Side-chain replacements in an antibody Fv against a bacterial DUF4288 protein

A largely helical surface crowded with acidic and basic side chains poses an awkward problem: a binder must cover it while compensating each buried polar group for the water it loses. The target here, a bacterial DUF4288 domain-containing protein, presents such a surface to an antibody Fv. All structures and binding effects described here are computed, not measured.

Target sequence: MIYRVTARFKPATAGELRRRLDDGTIAAQQPDGQEMVDSLRRAVVKDDGEVMWSERCYCQPPLTHERATILDHYFNDLTTEAIEDYQEYDGRPFMDYLDALVETPTARSDAT

Starting Fv: VH: QITLKESGPTLVKPTQTLTLTCTVSGFSLTDNFVHWIRQPPGKALEWLGVITSLGYPAYNAAFMSRLTITKDNSKNQVVLTMNNMDPVDTATYYCARNDDSIFALDYWGQGTLVTVSS VL: DIQMTQSPSSLSASVGDRVTITCKASQDINDLLAWYQQKPGKAPKLLIYDASNRFTGVPDRFSGSGYGTDFTFTISSLQPEDIATYFCQQYLNIPWTFGQGTKLEIK

Modelled complex:
């Protein structure tokens, strides 16, 4: 199944998530860590800090492993909706948003 | 002060259901993950499962058919339910947490020994 | 599942000795490895996380190193209160798995 995922990002975690998207620790997750990396790299941020992407998942309930190891650490209010195919959403690229937060780390000191 | 404490029965008969409660203090269940781990006498620790800050449970596949983990954020309680207990399930049961900055299990409860016998 | 293999399974050392325990993961876990101390009848305590970071309040005689599959835990100068079982744990993938432990005794 392919799912639309909507969640609210935790800005203080930007540095850690940004690092893990590149260092292989997410990609190595079973069953499909590379799918999660690829999906988050396609994600967009809306003006209100809402992050949206589409992701393939074969798990029941959807995203079981991803939430336990990654997603629930970095996001709040995570919801999923089954959809017919991958979708590209309008918004600022999530990767650009993360890069901007890492370069201006005020929120990082408050979250930890 | 961060604390976790396990409570529930210490003796269970084979085939019965075990229910253990982890009561937490000094942190919010909406910001932290809580795990259940057990240690059979003289053996290695076994991870049973977790409930996330958002209330999403995940389980060790070896136990998945028998486990349910739930929580009540307002009561500061996480509940483990394990069906169809067997003498091999005799162990000390721990709850432990991690937060978003340290993914290791930084605080553990004292543990409770559960004996499964006739 | 990722298997964690510790060695040795037990060891005896004298106060003041340098103690080294190793942990090998069955696959690359980057640095997502923790070390715990468990004294008899007590809950585990976190000592080292992310392979090399000391947890708050942990004495600096405890250290860890490694990356990938091979990890080392060291006590630089053994103290009497360090009698315990020590074990590693990976947190890359669920199920999270633990080493079988190393029982440390004082001669």
């Amino acid at each position: 199944m392919i799912y639309r995922v909507t969640a609210r990002f935790k800005p203080a975690t930007a540095g850690e998530l940004r690092r893990r998207l590149d260092d292989g620790t997410i990609a190595a997750q079973q069953p499909d860590g590379q799918e999660m990396v690829d999906s988050l790299r396609r994600a967009v941020v809306k003006d209100d800090g809402e992050v949206m992407w589409s992701e393939r998942c074969y798990c029941q309930p959807p995203l079981t492993h991803e939430r336990a190891t990654i997603l629930d650490h970095y996001f709040n209010d995570l919801t999923t909706e089954a959809i017919e195919d991958y979708q590209e959403y309008d918004g600022r690229p999530f990767m650009d948003y993360l890069d901007a937060l890492v370069e201006t780390p005020t929120a990082r000191s408050d979250a930890t | 002060q961060i604390t976790l404490k396990e409570s529930g029965p210490t003796l269970v008969k084979p085939t019965q259901t075990l229910t253990l409660t982890c009561t937490v203090s000094g942190f919010s269940l909406t910001d932290n993950f809580v795990h259940w781990i057990r240690q059979p006498p003289g053996k290695a620790l076994e991870w049973l499962g977790v409930i996330t800050s958002l209330g999403y449970p995940a389980y060790n596949a070896a136990f998945m058919s028998r486990l349910t983990i739930t929580k009540d954020n307002s009561k500061n309680q996480v509940v483990l339910t394990m069906n169809n207990m067997d003498p091999v399930d005799t162990a000390t049961y721990y709850c432990a947490r991690n937060d978003d900055s340290i993914f290791a299990l930084d605080y553990w409860g004292q543990g409770t020994l559960v004996t499964v016998s006739s | 599942d990722i298997q964690m293999t510790q060695s040795p399974s037990s060891l005896s050392a004298s106060v003041g000795d340098r103690v080294t325990i190793t942990c090998k993961a069955s696959q690359d876990i980057n640095d997502l490895l923790a070390w715990y101390q468990q004294k008899p009848g007590k809950a585990p305590k976190l000592l080292i996380y992310d392979a090399s970071n000391r947890f708050t309040g942990v004495p600096d005689r405890f250290s860890g190193s490694g990356y990938g599959t091979d990890f080392t835990f060291t006590i630089s100068s053994l103290q009497p209160e360090d009698i315990a079982t020590y074990f590693c744990q990976q947190y890359l993938n669920i199920p999270w798995t633990f080493g079988q432990g190393t029982k440390l005794e004082i001669k």

HC and LC mark the antibody's heavy and light chains, each numbered sequentially rather than by an antibody convention. Every step is made on the best design so far and compared with it.

The first step combines F to L at HC position 33 with L to I at HC position 54. In CDR-H1, F33 lies against target A68, D72 and H73, while L54 in CDR-H2 rests on target D72 and N76. The predicted effect is strongly negative, with no reliable placement of the Fv. Losing the broad aromatic face may matter, but the replacements are not separated here.

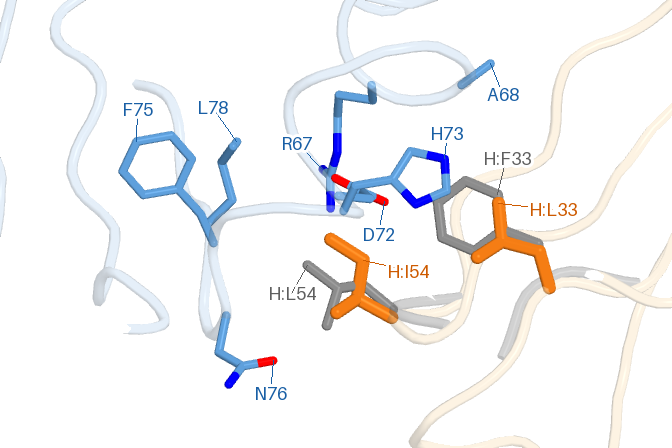
HC F to L at 33 and L to I at 54 are overlaid on the earlier pose, with old side chains gray, new ones orange and target residues, including A68, D72, H73 and N76, blue. Here and below, any dashes link polar atoms that lie close in one sampled model; the description keeps to bonds found in a majority of the models.

The second step makes L to I at HC position 54 alone, changing the side chain that meets target D72 and N76. This variant is predicted to bind far worse and has no dependable pose. Size and hydrophobicity are conserved, so the likely difficulty is isoleucine's branch next to the backbone.

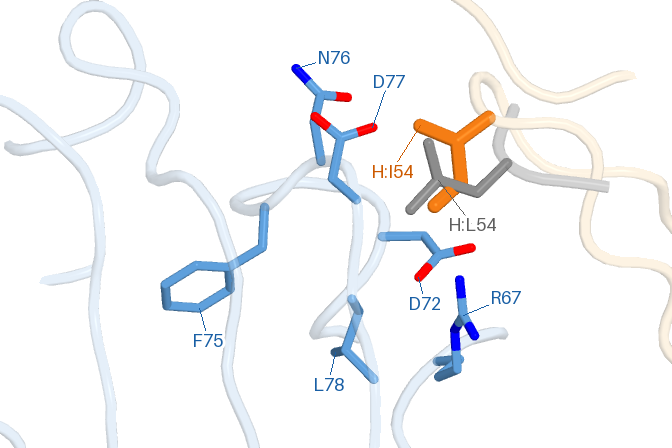
HC L to I at 54 is shown near target R67, D72, N76 and D77.

Next comes N to Y at LC position 93 in CDR-L3, where asparagine touches target Q29 and hydrogen-bonds to the backbone of target Q30. Predicted binding is greatly reduced, and the complex has no trustworthy geometry. A bulky ring probably cannot stand in for the compact amide.

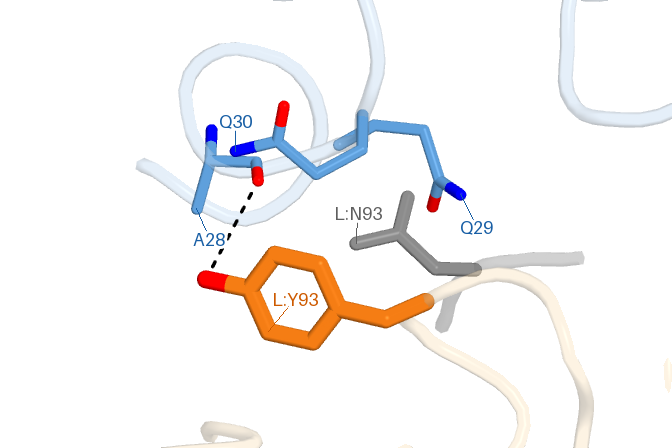
LC N to Y at 93 appears beside target A28, Q29 and Q30.

The fourth step pairs S to H at HC position 53 with F to Y at HC position 103. The serine hydrogen-bonds to the backbone of target D72, and the CDR-H3 phenylalanine sits against target E16, R20 and H73. The modelled interface deteriorates sharply, leaving no contacts to interpret. Crowding by histidine or burial of the new hydroxyl could be responsible.

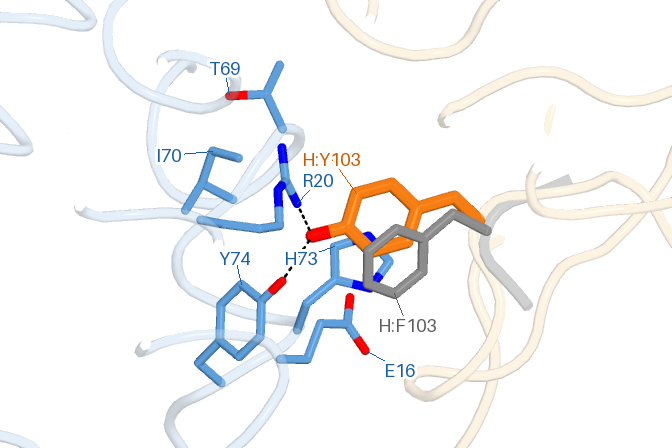
HC F to Y at 103 is drawn with target E16, R20 and H73.

The fifth step makes A to V at HC position 58 and N to D at LC position 30. The alanine only grazes target T64 and A68; the asparagine, in CDR-L1, hydrogen-bonds to the backbone of target D23 and touches T25. The pair is predicted to impair binding severely, and the orientation becomes uncertain. Aspartate lacks the amide's hydrogen-bond donor and brings negative charge toward target D23, although valine's bulk could also be at fault.

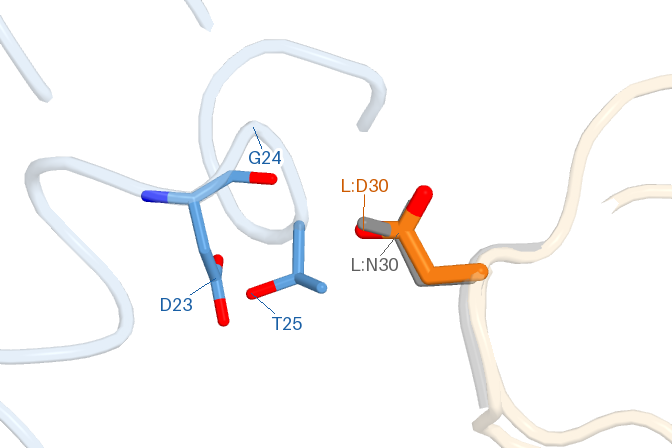
LC N to D at 30 is overlaid on the earlier pose beside target D23, G24 and T25.

In the sixth step, S to D at HC position 53 alters the group bonded to target D72's backbone. The predicted effect is heavily negative, and no credible pose emerges. The carboxylate would probably forfeit that bond and be repelled by the target aspartate.

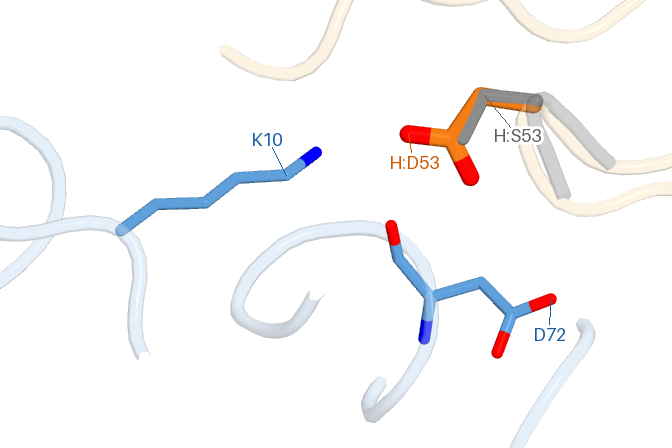
HC S to D at 53 is set on the earlier pose with target K10 and D72.

The seventh step joins A to I at HC position 58, at the fringe of target T64 and A68, with S to Y at HC position 101, which has no persistent target contact. Predicted binding falls steeply, without a reliable complex. Both variants with a branched residue at 58 fare badly, suggesting limited room, but each carries a second replacement.

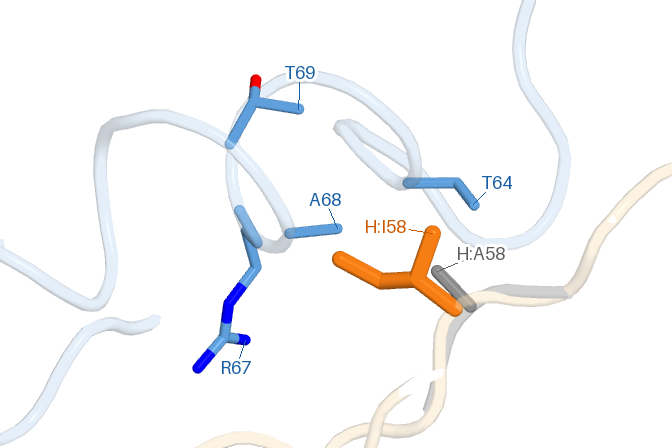
HC A to I at 58 is overlaid on the earlier pose near target T64, R67, A68 and T69.

The eighth step is I to P at HC position 102, a CDR-H3 residue with no lasting hold on the target. The variant is predicted to bind better and replaces the starting Fv as the best design so far. Proline makes no regular contact either, so contacts do not explain the gain. Its ring may restrain the loop in a shape that presents neighbouring HC D100, salt-bridged to target K10, and HC F103.

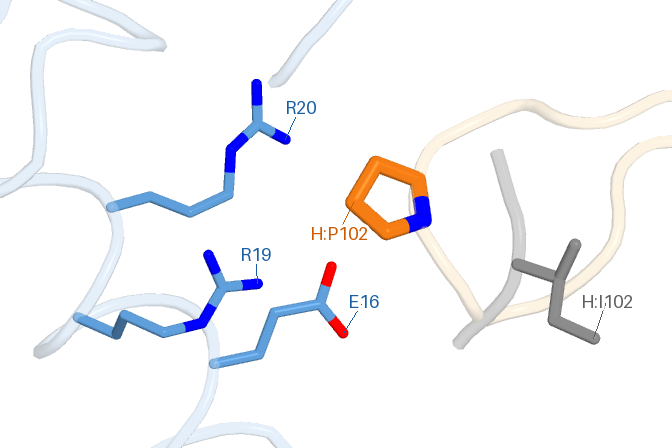
HC I to P at 102 is shown near target E16, R19 and R20, with the old binder laid onto the new pose.

With proline retained, the ninth step makes F to L at HC position 33 and L to D at LC position 32. The ring covers target A68, D72 and H73, and the LC leucine leans on target T25. The modelled interface deteriorates badly and loses any dependable arrangement. Both replacements reduce nonpolar surface, and either might account for this.

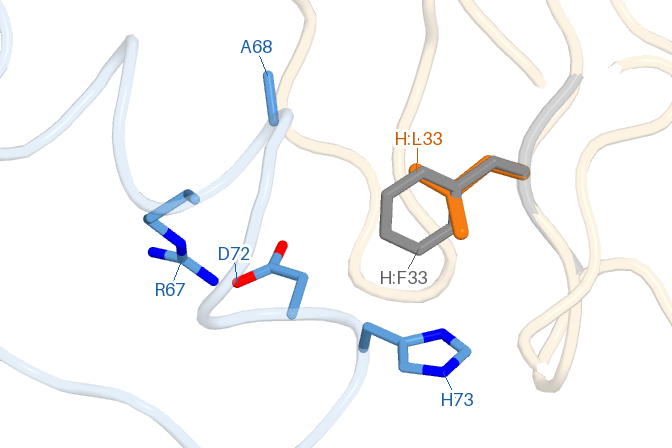
HC F to L at 33 is placed on the earlier pose beside target A68, D72 and H73.

The tenth step couples T to V at HC position 52 with L to N at LC position 32. Threonine both touches and hydrogen-bonds to target D72, while leucine meets target T25. Predicted binding is much reduced, with the placement unresolved. Valine keeps threonine's shape but lacks its hydroxyl, a plausible cause, though a polar residue at LC 32 may also be costly.

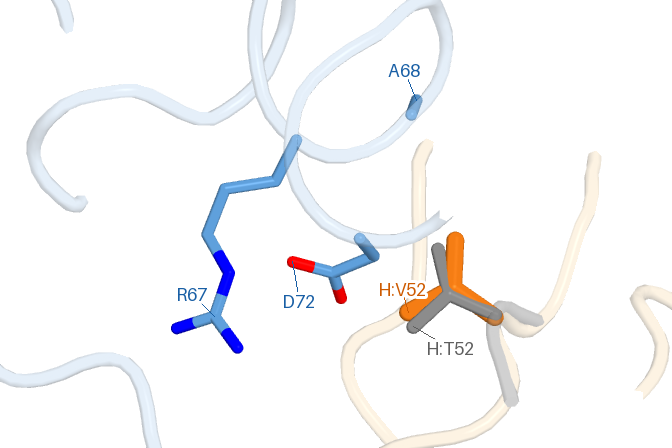
HC T to V at 52 is overlaid on the earlier pose near target R67, A68 and D72.

The eleventh step repeats S to D at HC position 53, beside target D72's backbone, now with HC P102 present. It is again predicted to impair binding severely and gives no reliable pose. The altered CDR-H3 apparently cannot offset the suspected charge repulsion.

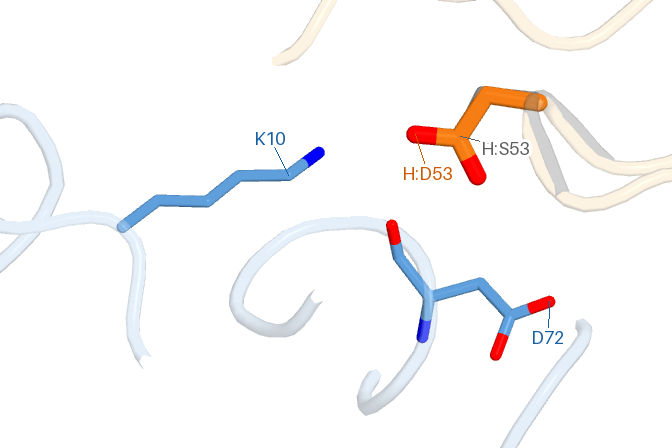
HC S to D at 53 appears on the earlier pose beside target K10 and D72.

The twelfth step makes P to G at HC position 102, where proline has no consistent target partner. The predicted effect is negative, so proline stays. Glycine also makes no lasting contact. Its flexibility fits the idea that proline outperforms both glycine and isoleucine by restricting the backbone.

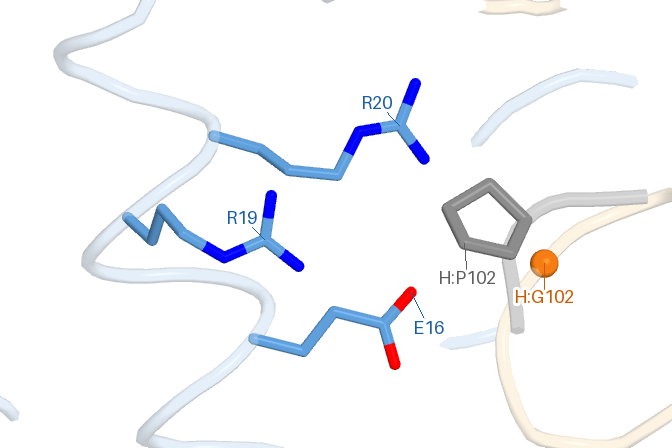
HC P to G at 102 is drawn near target E16, R19 and R20.

The thirteenth step combines V to Y at HC position 50 with L to E at HC position 54. Valine scarcely reaches target A68, and leucine rests on target D72 and N76. The modelled interface improves, and both replacements are carried forward.

HC Y50 now hydrogen-bonds to the backbone of target A68. HC E54 still lies against target D72, forms a salt bridge with R67 and hydrogen-bonds to the backbone of D77, despite that residue's nearby negative charge. The Fv also shifts: HC Y56 trades hydrogen bonds to target T64 and the P62 backbone for one to R67 and settles against A68, which HC F33 leaves, while HC D100 adds packing against target K10. Longer side chains reaching polar partners probably explain the gain, but neither replacement can be credited alone.

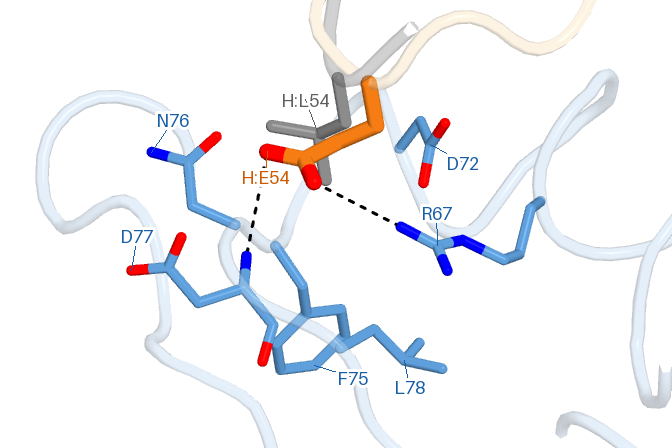
HC L to E at 54 is shown with target R67, D72, N76 and D77.

The fourteenth step makes Y to F at HC position 56 and S to I at HC position 101. Tyrosine lies across target T64, R67 and A68 and hydrogen-bonds to R67; serine by now touches target A12. Predicted binding is improved, making this the best design so far. HC F56 keeps the packing without the hydrogen bond, and HC I101 only brushes target A12. The ring thus seems more important than its hydroxyl, but the contacts do not reveal which replacement helps, or why.

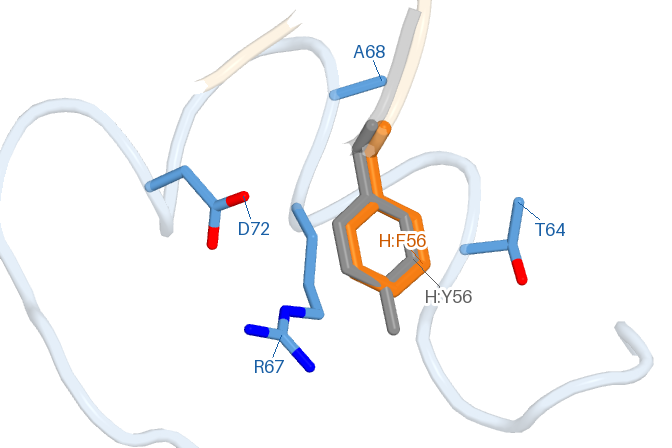
HC Y to F at 56 appears beside target T64, R67, A68 and D72.

The fifteenth step pairs F to Y at HC position 56, over target T64, R67 and A68, with L to F at LC position 92. That leucine nestles against target R20 and T25, and its backbone hydrogen-bonds to R20. The variant is predicted to bind far worse and is set aside. The Fv moves, and neither new residue keeps a stable target contact. Since earlier designs accommodate HC Y56, suspicion falls on the larger residue at LC 92, although it is not tested alone.

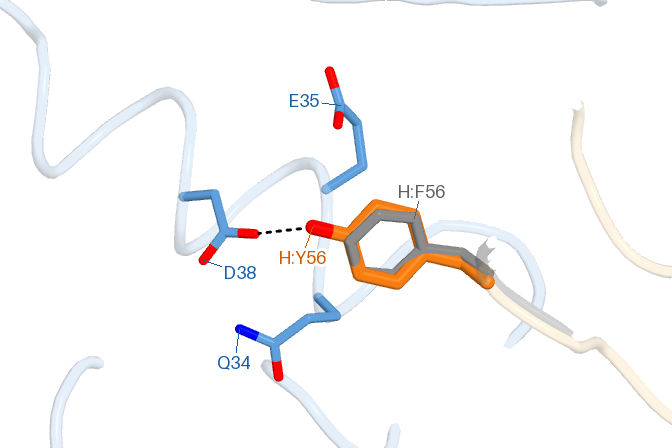
HC F to Y at 56 is shown with target Q34, E35 and D38, with the old binder laid onto the new pose.

The best design overall comes from the fourteenth step. It carries HC Y50, E54, F56, I101 and P102 with an unchanged LC, has a confidently modelled interface, and is predicted to bind far better than the start.

Final Fv: VH: QITLKESGPTLVKPTQTLTLTCTVSGFSLTDNFVHWIRQPPGKALEWLGYITSEGFPAYNAAFMSRLTITKDNSKNQVVLTMNNMDPVDTATYYCARNDDIPFALDYWGQGTLVTVSS VL: DIQMTQSPSSLSASVGDRVTITCKASQDINDLLAWYQQKPGKAPKLLIYDASNRFTGVPDRFSGSGYGTDFTFTISSLQPEDIATYFCQQYLNIPWTFGQGTKLEIK

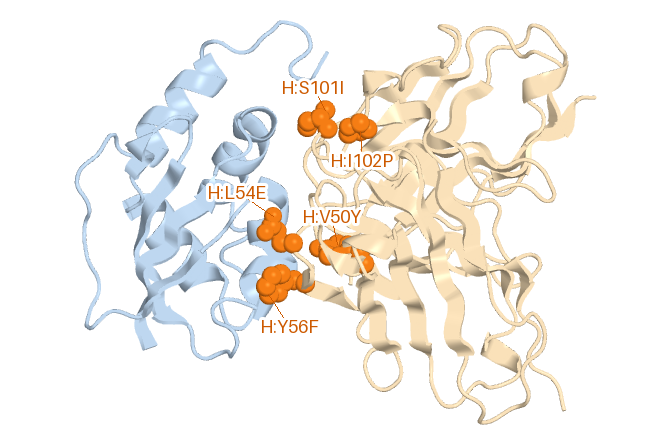
The whole final complex shows the target in pale blue, the binder in pale orange and the side chains that differ from the start as orange spheres.

The predictions favor a binder that covers the target's T64 to H73 stretch with aromatic rings and well-placed polar groups. On the HC, that means phenylalanines at 33, 56 and 103, threonine at 52 bonding to target D72, and tyrosine at 50 together with glutamate at 54, reaching the target's A68 backbone and R67. HC aspartate at 100 pairs with target K10, and proline is the preferred residue tried at 102. In the final model the LC supports the other flank, with N30 bonding to target D23, D31 pairing with target R19, L92 and N93 engaging target R20, and nonpolar L32 and I94 against target E16 and T69.

The clearest predicted liabilities, each tested alone, are aspartate at HC 53, isoleucine at HC 54, glycine at HC 102 and tyrosine at LC 93. Paired replacements argue more tentatively for keeping HC 53 and 58 small, preserving the hydroxyl at HC 52, and avoiding an acid at LC 30, polar residues at LC 32 and an aromatic ring at LC 92. Added negative charge appears to suit this target where it can reach a basic partner.